The target is a SnoaL-like domain-containing protein from Actinomycetes.

Target sequence: MADVIEDLMRANLLDVFNERDENSRRTAIGRTYAPDVRWTDAEGVTTGRDALESKCVALQQQLGDLQFVAAGPVHQLPNFGHLAWQLTGPDGAPVMSGFDVAMVNDGVISELYTVLTPPDA

Starting minibinder sequence: LETFFEYFFERLRKALPGISEEDIGREMRRAALEFMEENAGSDDSEADLFHKFSFHMIKAFRKLAAQ

Folding the sequences together gives this model.
Amino acid sequence: MADVIEDLMRANLLDVFNERDENSRRTAIGRTYAPDVRWTDAEGVTTGRDALESKCVALQQQLGDLQFVAAGPVHQLPNFGHLAWQLTGPDGAPVMSGFDVAMVNDGVISELYTVLTPPDA
Amino acid sequence: LETFFEYFFERLRKALPGISEEDIGREMRRAALEFMEENAGSDDSEADLFHKFSFHMIKAFRKLAAQ
Repeated sequence: MADVIEDLMRANLLDVFNERDENSRRTAIGRTYAPDVRWTDAEGVTTGRDALESKCVALQQQLGDLQFVAAGPVHQLPNFGHLAWQLTGPDGAPVMSGFDVAMVNDGVISELYTVLTPPDA
Repeated sequence: LETFFEYFFERLRKALPGISEEDIGREMRRAALEFMEENAGSDDSEADLFHKFSFHMIKAFRKLAAQ
């Protein structure tokens, strides 16, 4: 049986941010995030599904053919998910790494955090 | 900044095996200069700067991959 938090973390990464088909992405957004989802990254906070989709599309334009892949298992606590990812070229070689953290309420992501993993000091 | 540059140089070199290290370095230096011009005098945190630097390096990667 699929775990709700695991499914949400993977949908966020693969069915939303990695999904280039507009209709498929919109459908996934509707089932993955709360209507008032808050997405925080280094640029700030983005609120709501429409704003999240707009930033996601802009991101996809910057990434070109680069794709997100999961870089390990989903780690979870009650109402909490973490998933490491890599941004890879067509041959799978990683260019950059990061992770997503999510708070999950009522079966959807209510808060999402994205961190780019810098080089070790 | 050198740490960010070294991080991406290693990754781009592995991701672009058909591109010479000289060409990778040259394009990365061009992209890093553009980053510095856009962020001169910025109060951004290290996380913000790495985020912005990363997108300049993604642009460099895509340019190199297209040749």

Every structure and outcome here is a computed prediction rather than a measurement.

## Variant 1: F55Q

Is the binder likely to gain or lose affinity with F55Q?

Prediction: Likely to lose affinity. F55, on the binder's third helix, rests against the target's L59 and Q62. With glutamine there, the binder cannot be placed reliably on the target. A polar amide probably makes a poor substitute for the nonpolar ring.

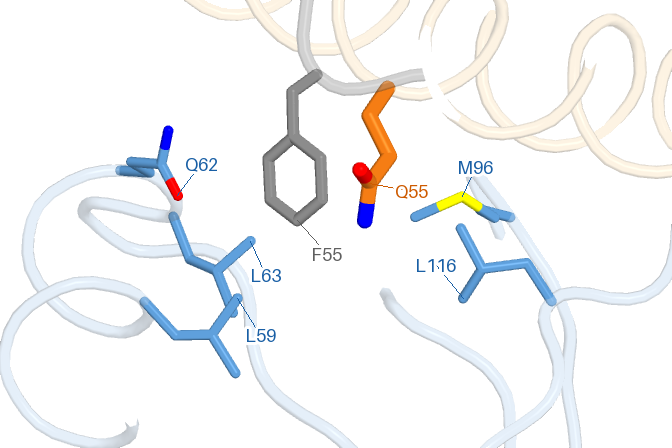
F55Q overlaid on the starting pose, with the old side chain gray, the new one orange, and target residues including L59 and Q62 blue. Only one of the repeated predictions is pictured each time, with dashes for its possible hydrogen bonds; only those that persist from model to model count as bonds in the text.

## Variant 2: R62F

Would R62F change how the binder holds the target?

Prediction: Yes, it binds more weakly. The binder's R62, on helix 3, hydrogen-bonds to the backbone of target Q61 and Q62 and lies against Q62, L63 and G64. Phenylalanine's side chain cannot make those bonds, a plausible cause of the loss, though the variant's pose is uncertain.

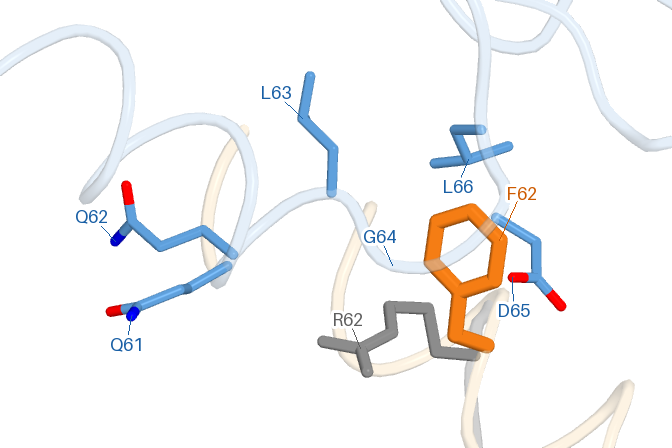
R62F overlaid on the starting pose, beside target residues Q61 through L66.

## Variant 3: R62L

Is R62L favourable or unfavourable for binding?

Prediction: Unfavourable. Leucine also removes arginine's hydrogen-bond donors, and no dependable complex emerges. Together, the two replacements suggest that hydrophobic bulk alone does not satisfy this stretch of target backbone.

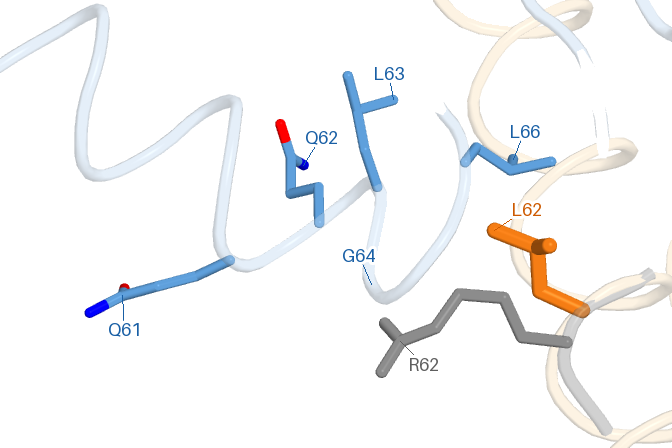
R62L superimposed on the starting pose, near target Q61, Q62, L63 and G64.

## Variant 4: A15L

Is A15L an improvement over the running best?

Prediction: No, it's a step backward. A15, on the binder's first helix, only grazes target A93 and V95. Leucine may be too bulky for the space, but the variant's placement is too uncertain to show a clash.

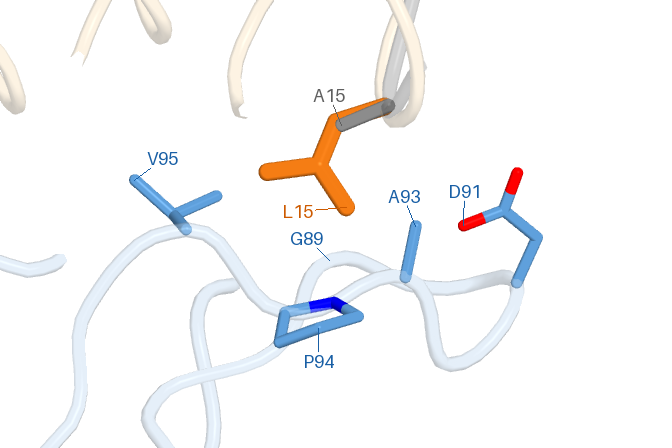
A15L overlaid on the starting pose, near target A93, P94 and V95.

## Variant 5: F55I

Does F55I outperform the running best at binding?

Prediction: No, it underperforms. Isoleucine keeps the position hydrophobic, yet the binder finds no clear docking arrangement. The contact with target L59 and Q62 may depend on shape, with a short, branched side chain unable to replace a flat ring.

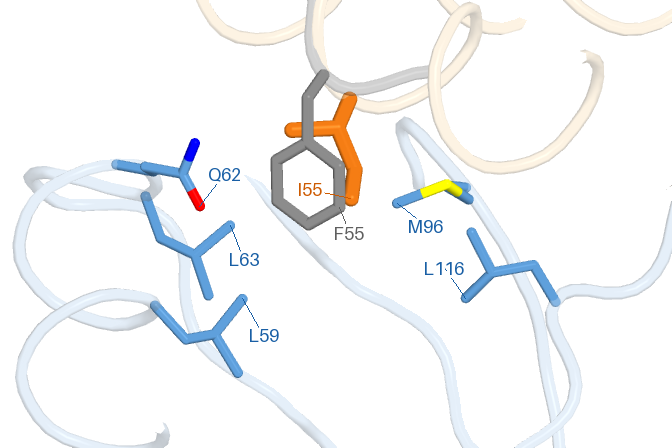
F55I laid onto the starting pose, beside target L59, Q62 and L63.

## Variant 6: R11E

Does binding get worse or better with R11E?

Prediction: Worse, most likely. The binder's R11, on helix 1, leans on target V95. Glutamate reverses the charge and shortens the side chain, which could cost that packing. Its own contacts cannot be assigned with confidence.

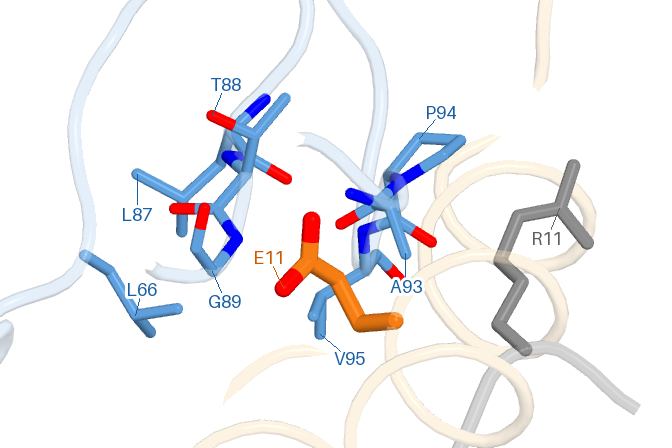
R11E overlaid on the starting pose, near target A93, P94 and V95.

## Variant 7: R11I

Is R11I likely to raise or lower affinity?

Prediction: Likely to lower it. Isoleucine is hydrophobic like target V95, but this variant also lacks a trustworthy pose. Both replacements give up arginine's reach and its positively charged, hydrogen-bonding tip, so either feature may matter.

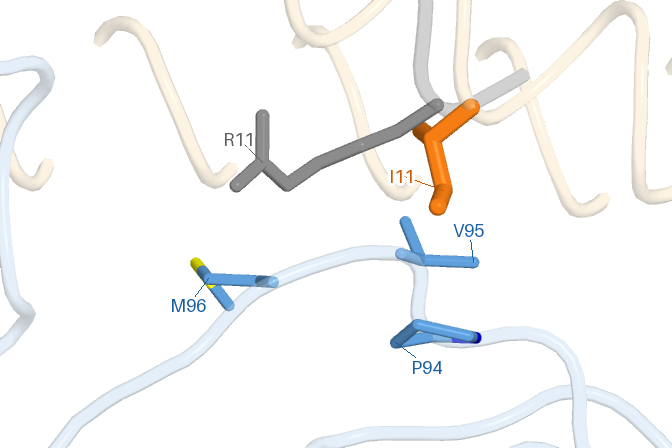
R11I superimposed on the starting pose, beside target P94, V95 and M96.

## Variant 8: S54M

Would S54M bind any differently from the running best?

Prediction: Yes, more weakly. The binder's small S54, on helix 3, touches target M96. A much longer methionine may crowd this spot, although the modelled complex is too uncertain to confirm it.

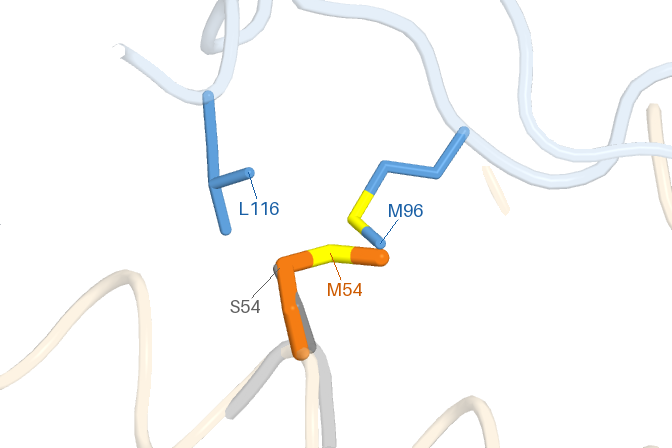
S54M laid onto the starting pose, with target M96 and L116.

## Variant 9: F55L

Does F55L count as favourable or unfavourable for binding?

Prediction: Unfavourable. Leucine branches differently from isoleucine, but it too leaves the docking unresolved. It probably cannot reproduce the ring's fit against target L59 and Q62. The starting design remains the running best.

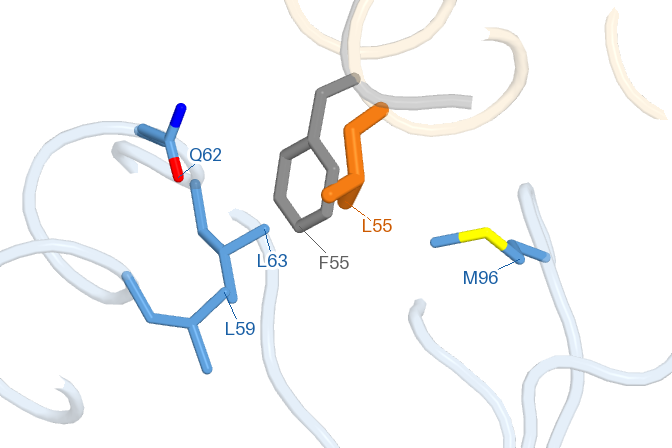
F55L overlaid on the starting pose, near target L59, Q62, L63 and M96.

## Variant 10: F61Y

Does F61Y improve on the running best?

Prediction: Yes, a large improvement. The binder's F61, on helix 3, contacts target L66. Tyrosine keeps that contact and also reaches target V95. Elsewhere, binder R11 gains a hydrogen bond to target S97, while binder S54 loses contact with target M96.

The added hydroxyl lengthens the side chain, which may help it bridge two target residues and settle the binder, though it shows no hydrogen bond of its own to the target. F61Y is carried forward.

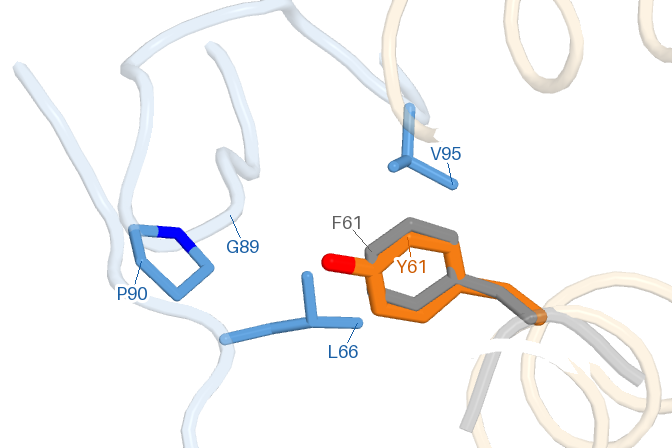
F61Y with target L66, G89, P90 and V95.

## Variant 11: F55Y

Does adding F55Y outperform the new running best?

Prediction: No, it underperforms by a wide margin. Tyrosine meets target L59 and Q62 just as phenylalanine does, so the contacts do not explain the drop. One possibility is that the hydroxyl is costly to accommodate here without a hydrogen-bond partner.

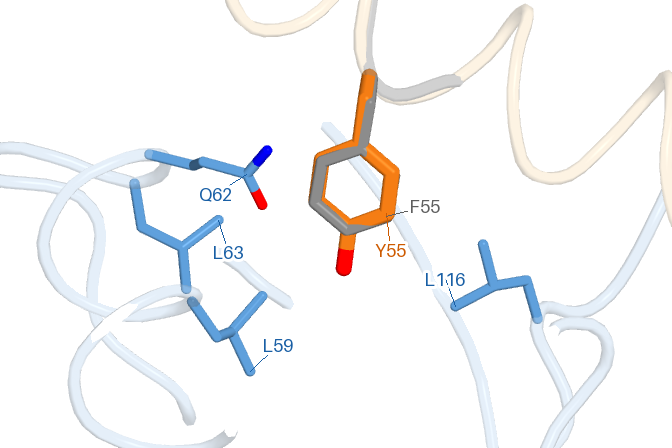
F55Y beside target L59, Q62, L63 and L116.

## Variant 12: H51M

Is binding better or worse with H51M?

Prediction: Worse, most likely. The binder's H51, on helix 3, sits against target A42, E43 and L116 and hydrogen-bonds to E43. Methionine keeps the packing and adds target D41, but gives up the bond.

Other contacts shift too. Binder Y7 gains a hydrogen bond to the backbone of target S97, and binder S54 regains target M96. Meanwhile, binder R11 loses its bond to S97, and binder R62 parts from target L63. The gains apparently do not make up for the losses.

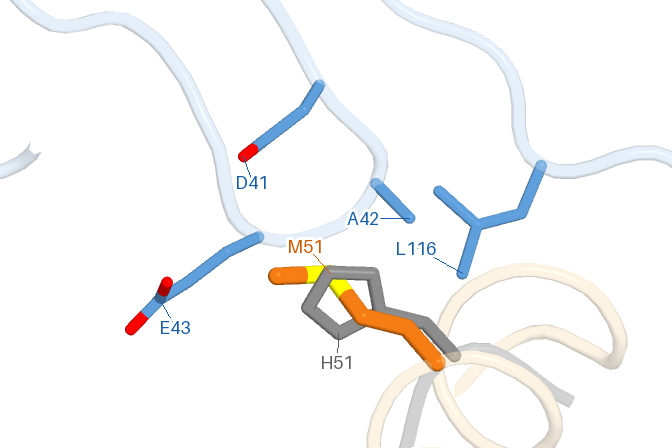
H51M among target D41, A42, E43 and L116.

## Variant 13: F50I

Is the F50I variant likely to gain or lose affinity?

Prediction: Likely to lose a great deal. F50, on binder helix 3, spans target L116, T117, P118 and P119, whereas isoleucine makes no consistent contact with the target. Binder F4 picks up target P118, but binder H51 loses its hydrogen bond to target E43. The broad ring seems to be an anchor that isoleucine is too short to replace.

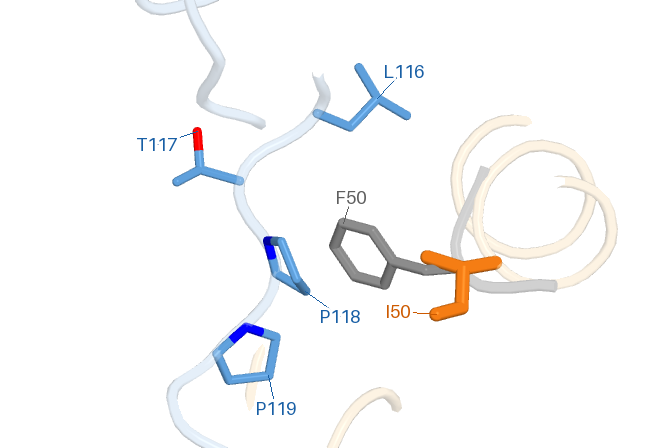
F50I alongside target L116, T117, P118 and P119.

## Variant 14: D48V

Would D48V leave binding any different from the running best?

Prediction: Yes, stronger. D48, on binder helix 3, hardly reaches target A42, while valine settles against it. A small nonpolar side chain plausibly suits alanine's methyl group better than a carboxylate does. The predicted gain comes despite binder H51 losing its hydrogen bond to target E43. D48V joins F61Y in the running best.

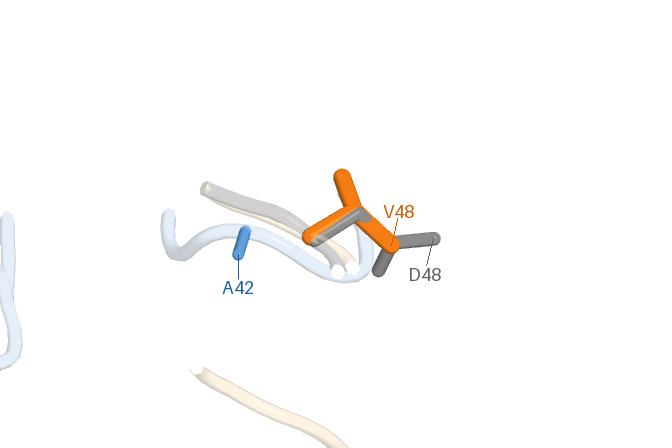
D48V next to target A42.

## Variant 15: F55L

With F61Y and D48V in place, is F55L favourable or unfavourable?

Prediction: Unfavourable again. Where phenylalanine presses against target L59 and Q62, leucine only brushes target E43 and Q62. Binder R11 also loses its hydrogen bond to target S97, and binder R62 its packing against Q62. The ring may therefore support contacts beyond its own.

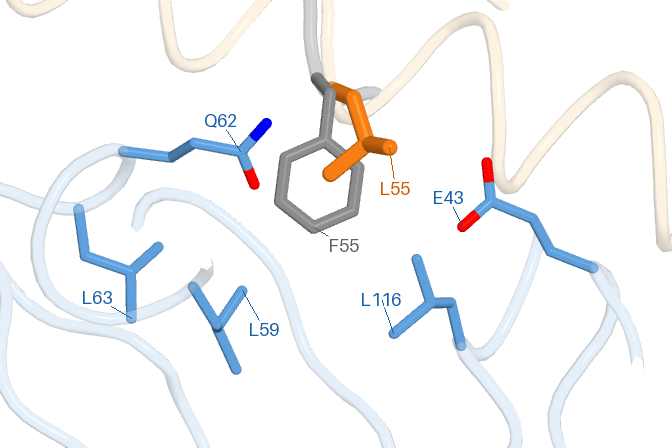
F55L with target E43, L59, Q62, L63 and L116.

## Variant 16: F4W

Is F4W an improvement over the running best?

Prediction: Yes, an improvement. On binder helix 1, both phenylalanine and tryptophan rest on target P119, so no new partner explains the gain. Proline often stacks well against aromatic rings, and tryptophan's larger face may cover it better. F4W is kept.

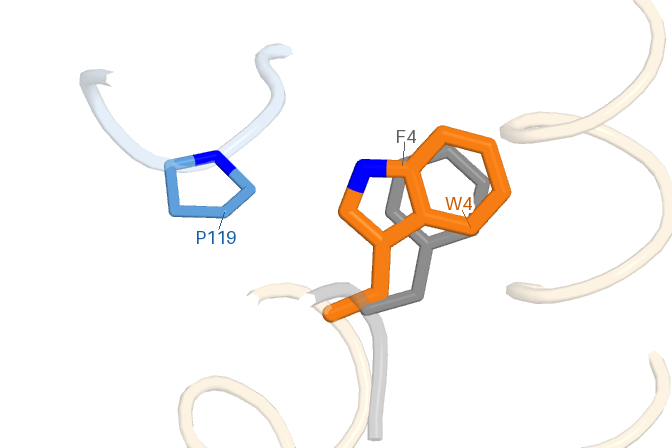
F4W beside target P119.

## What this target wants

The best design overall combines F4W, D48V and F61Y, and is predicted to bind far better than the start.

Final sequence: LETWFEYFFERLRKALPGISEEDIGREMRRAALEFMEENAGSDDSEAVLFHKFSFHMIKAYRKLAAQ

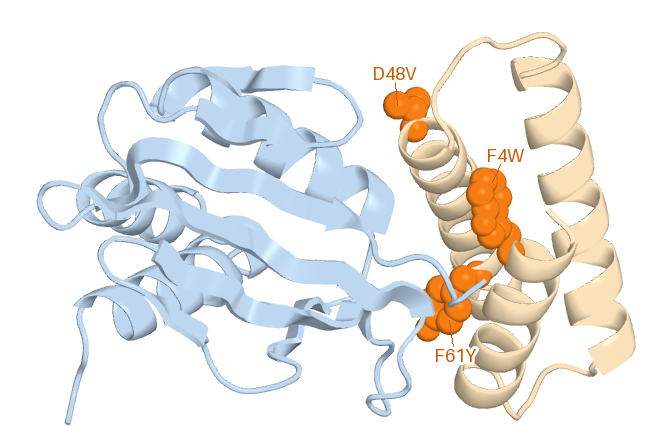
The final complex, with the target pale blue, the binder pale orange, and the F4W, D48V and F61Y side chains as orange spheres.

The predictions favour aromatic side chains matched to each site. Binder F50 covers target L116 through P119 and touches M96, while binder W4 joins T3 and Y7 around target P119. Position 61 does better as tyrosine, bridging target L66 and V95. Position 55, against target L59 and Q62, prefers phenylalanine to glutamine, isoleucine, leucine and even tyrosine.

Around these rings, the predictions favour a small hydrophobe at binder position 48 against target A42, and arginines at 11 and 62, which hydrogen-bond to target S97 and to the backbone of target Q61 and Q62, respectively. Histidine is preferred to methionine at 51, although its bond to target E43 appears dispensable.

They argue against trading the rings at binder positions 50 and 55 for branched side chains, replacing either arginine, or enlarging A15 to leucine or S54 to methionine. Added hydrophobic surface seems to help only where its shape fits.